Researcher: The target is ribosome hibernation promoting factor from Betaproteobacteria, and the binder is a nanobody. What is the site like?

Modeller: It covers a face of the target's beta sheet, where polar and hydrophobic side chains mix, and extends to a neighbouring helix, a loop and the C-terminal tail. All structures and binding outcomes here are predictions, with no experiments behind them.

Researcher: The target sequence is: MKIIIHGHHLEVTAAIKAHLNDKLELIKKHFHEIIQINVSLLVDKTQEKEHRQTAELSIHILGKDLFSQAHHQDLYLAIDAAVQKLDKQILKLKERTKNHHLPLHPKHKLDNFAGLNL

The starting nanobody is: DVQLVESGGGLVQAGGSLRLSCAASGFTLSQGFMYWGRQAPGKGREWVSGIMGISGQAYYADSVKGRFTISRDNAKNTLYLQMNNLKPEDTALYYCARLVSGDGEEDYWGQGTQVTVSS

Predicted complex (target, then binder):
């Protein structure tokens, strides 16, 4: 699993990278076929205290793009919340796949996984 | 406090183009992940396109890749969807949304704008 991290108005330190790797192991436990996770981190001092730190994640699994975002006054807590939101989506996607389990044909597979199920 | 107002829908012939707008208030577009969804009559809601709040990276459903372009204008706090080479299958109520949970349950939604593509 490859983790791509971009920082906006902050230095992505070794401590931040280690925290991300540790938390993203939870995602890996639920879905081993993840090739790449994109992480964007932002500090915006013009925001209210609870929204000054932002973490955004994106992944591609099962033919779909999944996204999460969280704000917090503490970057590590923003990361934790964004990871938890993404994990919840992965679990829901796996449950929906199990409930509609049929042998996949190219047509049905692509059509069924072409968009976000809301 | 968050409000999303879509506009720019209408009736168009197959092969035509429309540009949808989503005016956002109560937050700055760069703070949120924004997306477009659609719902055809008698069908569930389908994700169409999204744009990451921080990176600005755009994503598209396979059914619209190469035909639709998502963009934003931060000065106007407005999200756009340029729809080219429209097909009858694109007929739907189009709505913009701000991601909260990412599964649609806690996300903020606009009321939508109707797009109808005649053959």
């Amino acid at each position: 699993m490859k983790i791509i991290i971009h920082g906006h108005h902050l230095e992505v330190t070794a401590a931040i990278k280690a925290h991300l790797n540790d938390k993203l192991e939870l995602i890996k436990k639920h879905f081993h076929e993840i090739i790449q996770i994109n992480v964007s981190l932002l500090v915006d001092k013009t925001q209210e205290k609870e929204h000054r730190q932002t973490a955004e994640l994106s992944i591609h699994i099962l033919g779909k793009d999944l996204f999460s975002q969280a704000h917090h006054q503490d970057l590590y807590l923003a990361i934790d919340a964004a990871v938890q939101k993404l994990d919840k989506q992965i679990l829901k996607l796996k449950e929906r796949t199990k409930n509609h389990h049929l042998p996949l044909h190219p047509k049905h597979k692509l059509d069924n996984f072409a968009g976000l199920n809301l | 406090d968050v409000q999303l107002v879509e506009s720019g829908g209408g009736l168009v012939q197959a092969g035509g183009s429309l540009r949808l707008s989503c005016a956002a208030s109560g937050f700055t577009l760069s703070q949120g992940f924004m997306y477009w969804g659609r719902q055809a009559p008698g069908k569930g809601r389908e994700w169409v396109s999204g744009i990451m709040g921080i990176s600005g990276q755009a994503y598209y459903a396979d059914s619209v890749k190469g035909r639709f372009t998502i963009s934003r204008d931060n000065a106007k706090n407005t999200l756009y969807l340029q729809m080219n080479n429209l097909k009858p299958e694109d007929t739907a109520l189009y709505y913009c949304a701000r991601l909260v949970s990412g599964d649609g349950e806690e996300d903020y939604w606009g009321q939508g704008t109707q797009v109808t593509v005649s053959s």

Numbering is sequential along each chain and follows no antibody scheme. In the binder's CDR2, Y59 hydrogen-bonds to target S58 and rests against D65 and F67. Would you keep the Y59→M mutant or drop it?

Modeller: Drop it; predicted binding suffers, so the start remains the working design. The mutant has no reliable placement on the target. Methionine lacks both the ring and the hydroxyl, which probably costs it the fit that tyrosine has.

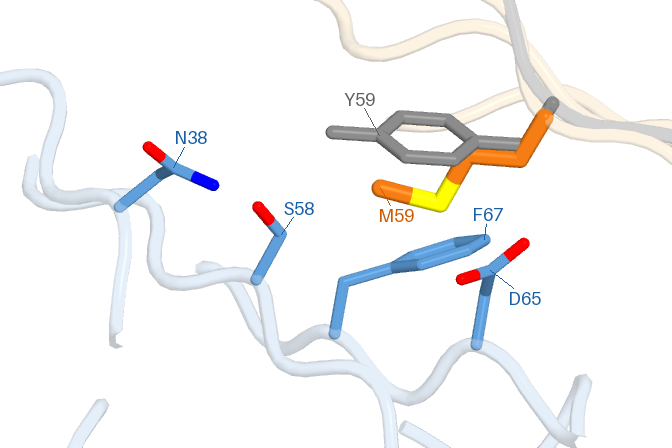
Y59→M near target S58, D65 and F67, with the old side chain gray, the new one orange and target residues blue. Each close-up shows one of several predicted models, with close polar atoms joined by dashes; the text goes by what most predictions agree on, which may be fewer bonds.

Researcher: Binder F33 in CDR1 lies against target F67. In CDR3, G102 grazes target F67 and Q89, while E105 has no lasting contact. Does F33→E/G102→I/E105→I reduce affinity?

Modeller: Yes, predicted affinity decreases, and the new contacts are uncertain. Putting a charge beside the target's F67 ring is a plausible cause, but the bulky isoleucines could also disturb CDR3.

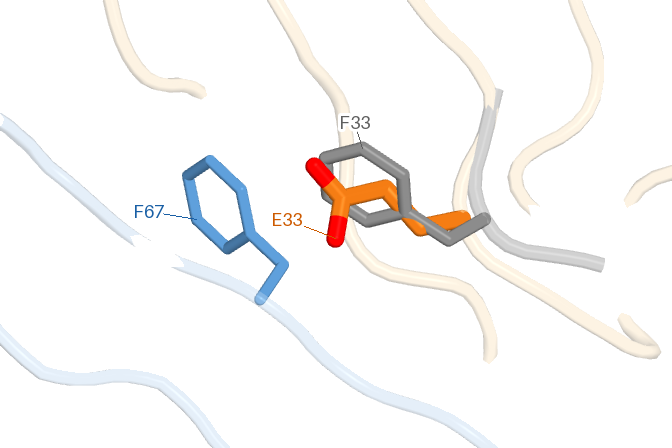
F33→E beside target F67, with the mutant laid onto the earlier design's pose.

Researcher: Binder M52 in CDR2 sits against target E56 and F67. Evaluate the effect of M52→Q.

Modeller: Computed affinity decreases, and no dependable binding geometry emerges. Glutamine is about as long as methionine, but its polar amide is probably a poorer neighbour for a phenyl ring.

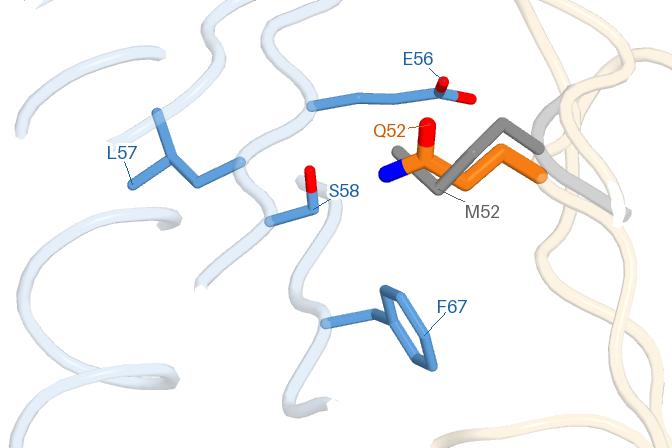
M52→Q among target E56, L57, S58 and F67.

Researcher: Take binder E105 alone, the CDR3 residue without a persistent target partner. Would you keep E105→P?

Modeller: Drop it; binding is expected to suffer. The mutant's placement is uncertain, and direct contacts don't explain the loss. Proline restricts the backbone and may alter the shape of the loop.

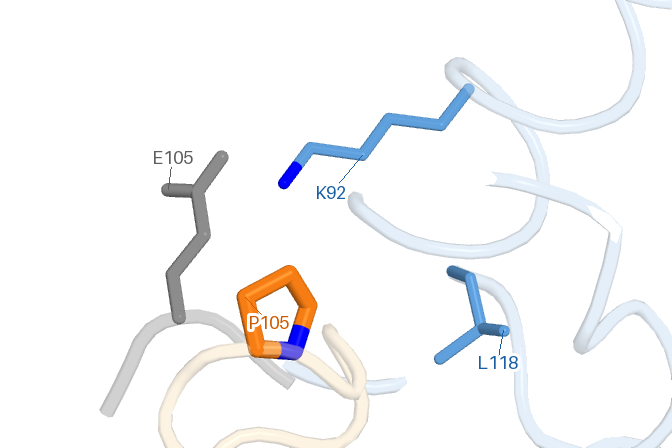
E105→P shown with target K92 and L118.

Researcher: Back to binder Y59, which meets target S58, D65 and F67. Does Y59→R reduce affinity?

Modeller: Yes, modelled affinity falls. Arginine could in principle pair with D65, but there is no trustworthy structure to show that. As with methionine, a flexible chain seems a poor replacement for tyrosine's rigid ring and hydroxyl.

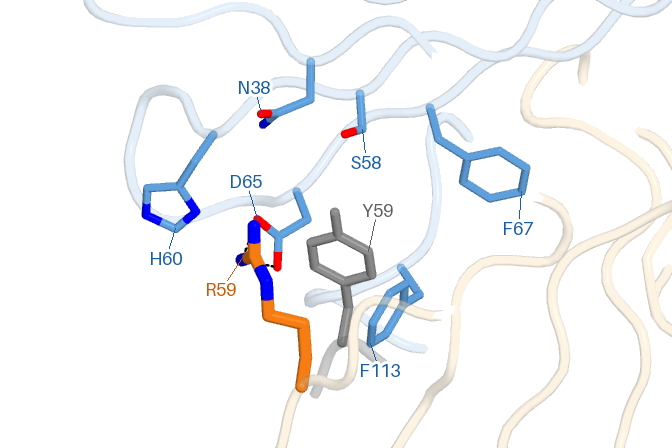
Y59→R near target S58, H60, D65 and F67.

Researcher: Binder G53 in CDR2 makes a backbone hydrogen bond to target E56. How does G53→S affect affinity?

Modeller: Predicted affinity increases, and this mutant becomes the working design. The binder shifts on the target and keeps the backbone bond, while the serine hydroxyl adds hydrogen bonds to target E56 and Q69. A small polar side chain apparently reaches these partners without crowding them.

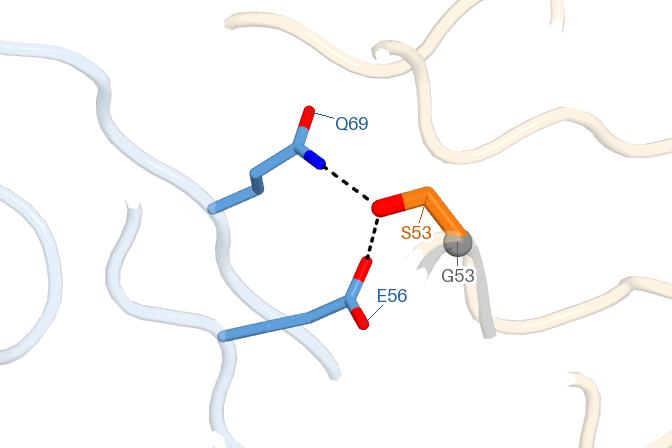
G53→S beside target E56 and Q69.

Researcher: Binder S53 now bonds to target E56 and Q69, and binder G102 still just brushes target F67 and Q89. Keep or drop S53→D/G102→A?

Modeller: Drop it; predicted binding suffers badly, with no clear way to seat the binder. Aspartate would bring a negative charge close to E56, so repulsion is a reasonable guess. Lost flexibility at binder position 102 may contribute too.

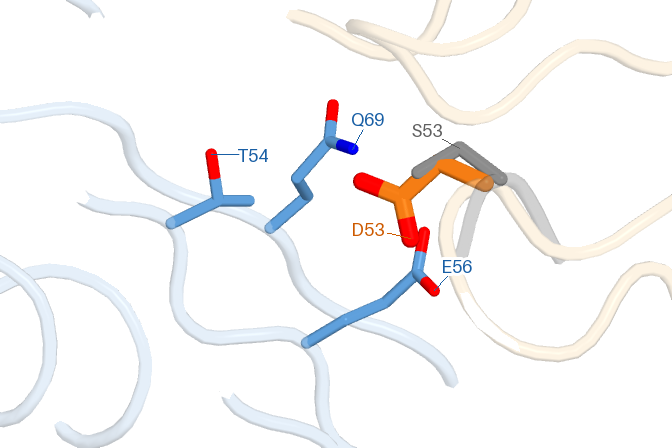
S53→D near target T54, E56 and Q69, with the mutant laid onto the earlier design's pose.

Researcher: Binder I54 in CDR2 nestles among target H8, S40, L41, L42, T54 and E56, with its backbone bonded to E56. Binder Y59 still meets target S58, D65 and F67. Does I54→V/Y59→H reduce affinity?

Modeller: Yes, computed affinity drops sharply, and the complex is too uncertain to read. Both substitutions look conservative, yet both shorten a side chain that lies against the sheet. Either or both could leave a gap.

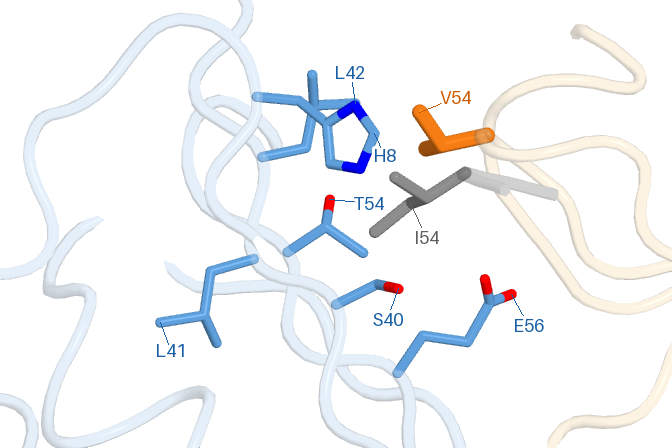
I54→V among target H8, S40, L42 and T54, with the mutant laid onto the earlier design's pose.

Researcher: Binder Y35 in CDR1 touches L116 in the target's tail. Evaluate Y35→L.

Modeller: Expected affinity decreases greatly, and no convincing complex is predicted. Leucine is hydrophobic, so that property alone appears insufficient. Tyrosine may be needed to reach the tail or to support the binder's own loops; the visible contact hardly explains so large a loss.

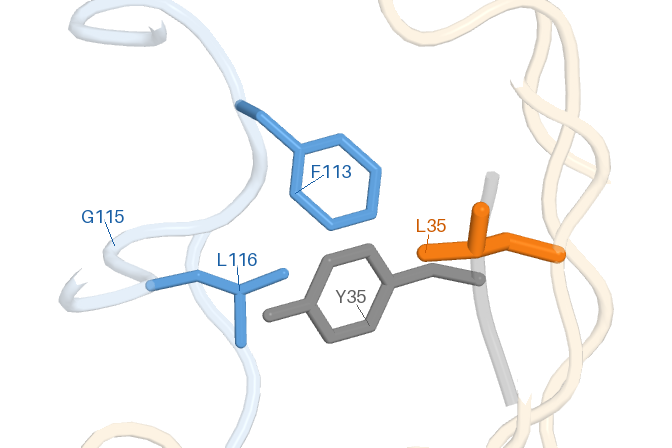
Y35→L near target F113, G115 and L116.

Researcher: Binder Q31 in CDR1 leans on target Q47 and hydrogen-bonds to it, with backbone bonds to Q69 and H71. Binder V100 in CDR3 has a backbone bond to target K85. Would you keep Q31→L/V100→A?

Modeller: Drop it; modelled binding is much weaker, and the arrangement is unresolved. Leucine cannot reproduce the side-chain hydrogen bond to Q47, which may matter, though its effect can't be separated from the alanine's.

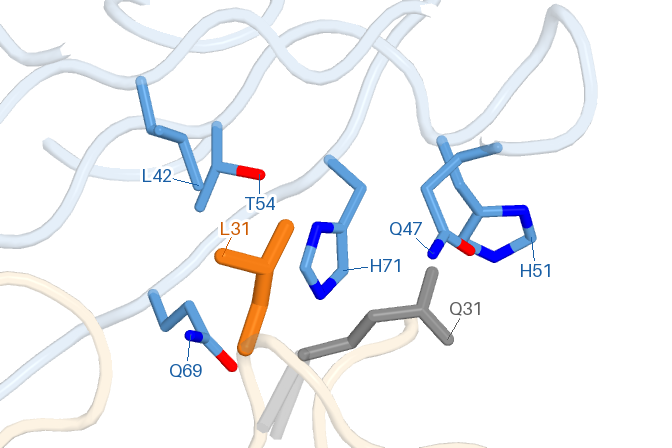
Q31→L near target Q47, H51, Q69 and H71.

Researcher: Consider binder Q31 and V100 again, with those same contacts, plus D103 in CDR3, which lies against target K92 and forms a salt bridge with it. Does Q31→R/V100→G/D103→L reduce affinity?

Modeller: No, predicted affinity increases greatly, and all three substitutions join S53 in the working design. The binder repositions. Its R31 forms a salt bridge with target D44, still touching Q47 and keeping the backbone bond to Q69. Binder G100 retains the bond to target K85, and L103 settles against Q84, K85 and K88 on the target helix, whose long side chains offer hydrocarbon stretches that can suit leucine.

Nearby, binder L99 gains contact with target K85. Binder S101 and G102 bond to the target backbone at H71 and Q69 respectively, while S101 loses its bond to Q89. Glycine may let CDR3 adopt this fit, but this mutant alone can't apportion the credit.

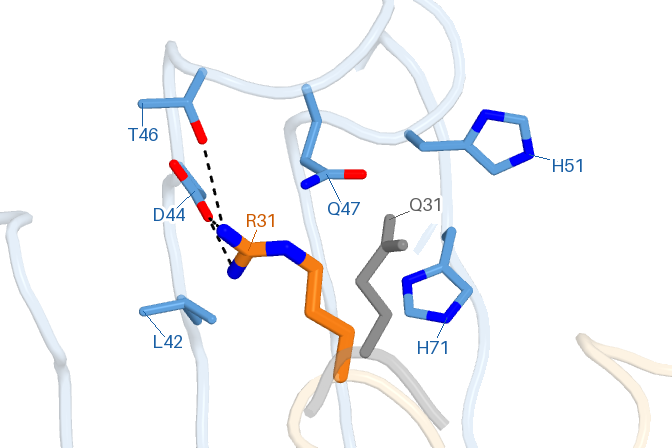
Q31→R near target D44, T46, Q47 and H51.

Researcher: Binder R31 now engages target D44, Q47 and Q69. What does the lone reversal R31→Q do to affinity?

Modeller: Computed affinity decreases, so arginine stays. Glutamine hydrogen-bonds to Q47 and keeps the backbone bond to Q69, but the salt bridge goes, as does the contact between binder L99 and target K85. This isolates a benefit from arginine, probably through its charge pairing with D44.

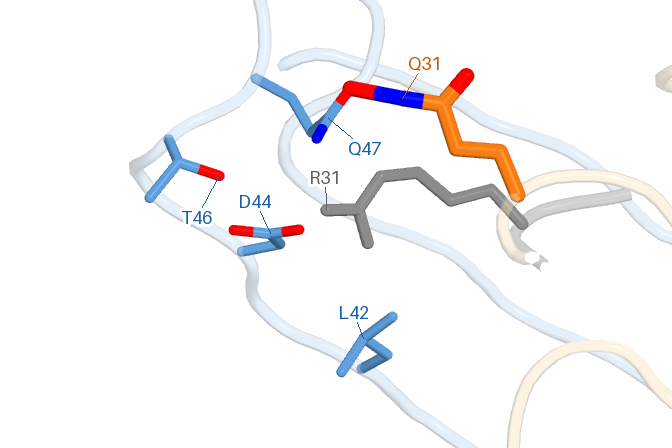
R31→Q beside target L42, D44, T46 and Q47.

Researcher: Binder G32 in CDR1 only skims target Q69, and binder S55 in CDR2 has marginal contact with target S40 and E56. Keep or drop G32→Y/S55→T?

Modeller: Keep it; predicted binding improves, and both enter the working design. Y32 lies against target H71, while T55 only grazes target H6, H8 and S40. Binder R31 and S101 also gain hydrogen bonds to H71. In exchange, binder I54 loses its packing against target E56, and target K85 loses its contact with binder L99 and a salt bridge with binder D107. The tighter fit around H71 may explain the gain, although neither substitution is tested alone.

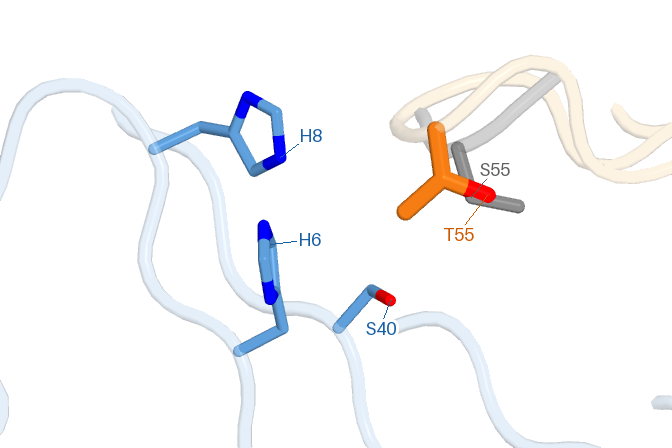
S55→T near target H6, H8 and S40.

Researcher: Binder S53 still hydrogen-bonds to target E56 and Q69. Does S53→R reduce affinity?

Modeller: Yes, modelled affinity falls steeply. Arginine keeps the backbone bond to E56, touches target L42, forms a salt bridge with D44 and bonds to Q47, T54 and H71. However, serine's side-chain bonds vanish, and binder R31 loses its hydrogen bonds to target Q47, H51 and Q69 while gaining one to T46. The long side chain seems to intrude where R31 already works, so its new contacts come at a neighbour's expense.

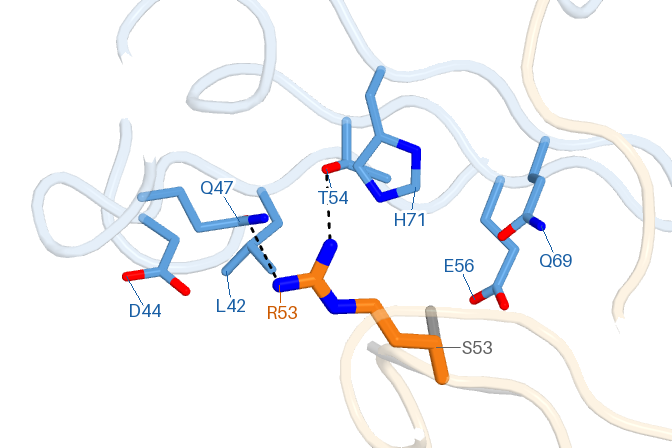
S53→R among target D44, Q47, T54, E56 and H71.

Researcher: Binder I54 fits among target H8, S40, L41, L42 and T54, with its backbone bond to E56. Evaluate I54→P.

Modeller: Predicted affinity decreases greatly. Proline touches only H8 and L42, and the bond to E56 disappears, consistent with its lack of an amide hydrogen. Binder R31 and S53 also lose bonds to target Q69. Gains elsewhere, such as binder W47 meeting target L116, apparently don't compensate.

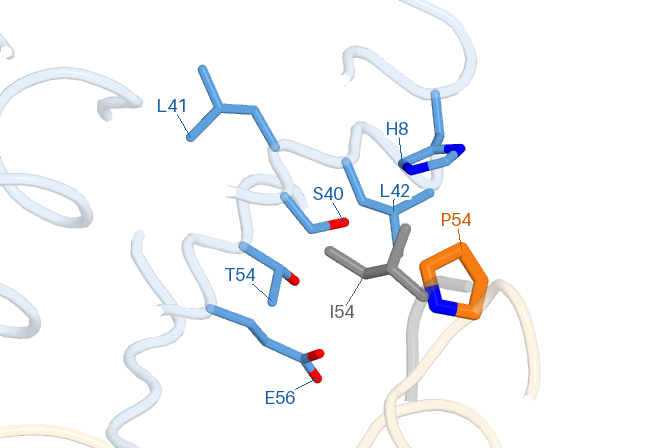
I54→P among target H8, S40, L42, T54 and E56.

Researcher: Binder F33 rests on target F67 with a backbone bond to Q69, binder I54 occupies that same patch around target L42, and binder L103 lies along target Q84, K85 and K88. Would you keep F33→Y/I54→R/L103→D?

Modeller: Drop it; binding is expected to suffer severely, and the new contacts can't be assigned. Each substitution makes a hydrophobic contact residue more polar, which plausibly spoils packing, but none can be singled out.

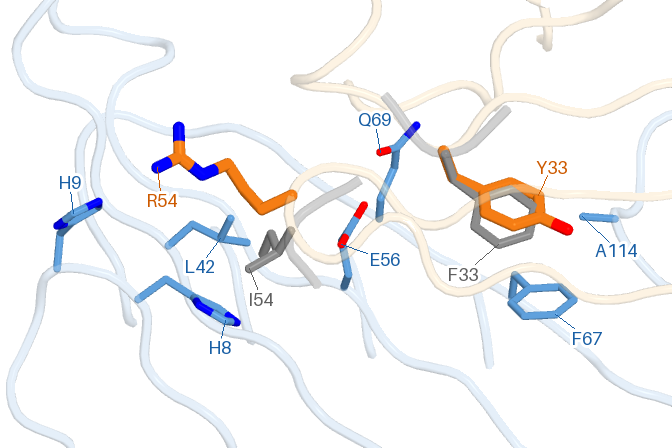
I54→R and F33→Y near target H8, L42, E56, F67 and Q69.

Researcher: Which design is best overall?

Modeller: The one carrying Q31→R/G32→Y/G53→S/S55→T/V100→G/D103→L. It has a confidently modelled interface and far better predicted binding than the start.

Its sequence is: DVQLVESGGGLVQAGGSLRLSCAASGFTLSRYFMYWGRQAPGKGREWVSGIMSITGQAYYADSVKGRFTISRDNAKNTLYLQMNNLKPEDTALYYCARLGSGLGEEDYWGQGTQVTVSS

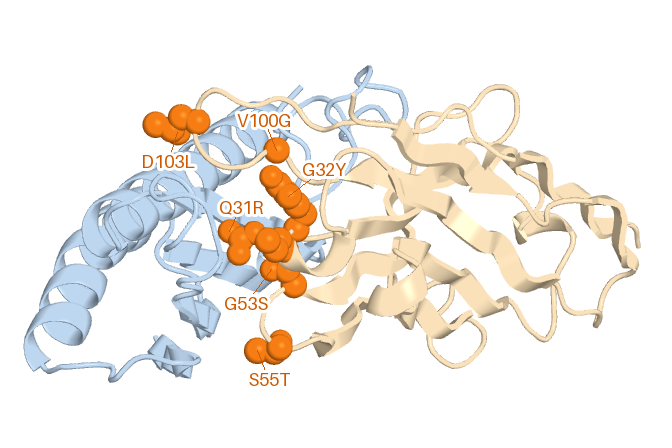
The whole final complex, with the target pale blue, the binder pale orange and side chains that differ from the start as orange spheres.

Researcher: What does this target want from a binder?

Modeller: On the sheet, the predictions favor hydrophobic and aromatic cover for target F67, supplied by binder F33, W47, M52, Y59 and L99. They favor a small hydrogen-bonding serine at binder position 53 for target E56 and Q69, and isoleucine at 54, with its backbone free to bond to E56. At the edges, they favor binder R31 opposite target D44 and binder Y35 against the tail. Binder Y32 beside target H71, a flexible G100 and L103 against the helix are supported only as parts of combined changes.

The predictions argue against methionine or arginine at binder position 59, glutamine at 52, leucine at 35, arginine at 53, and proline at 54 or 105. Acidic residues at 33 and 53 are also suspect, though they appear only alongside other substitutions.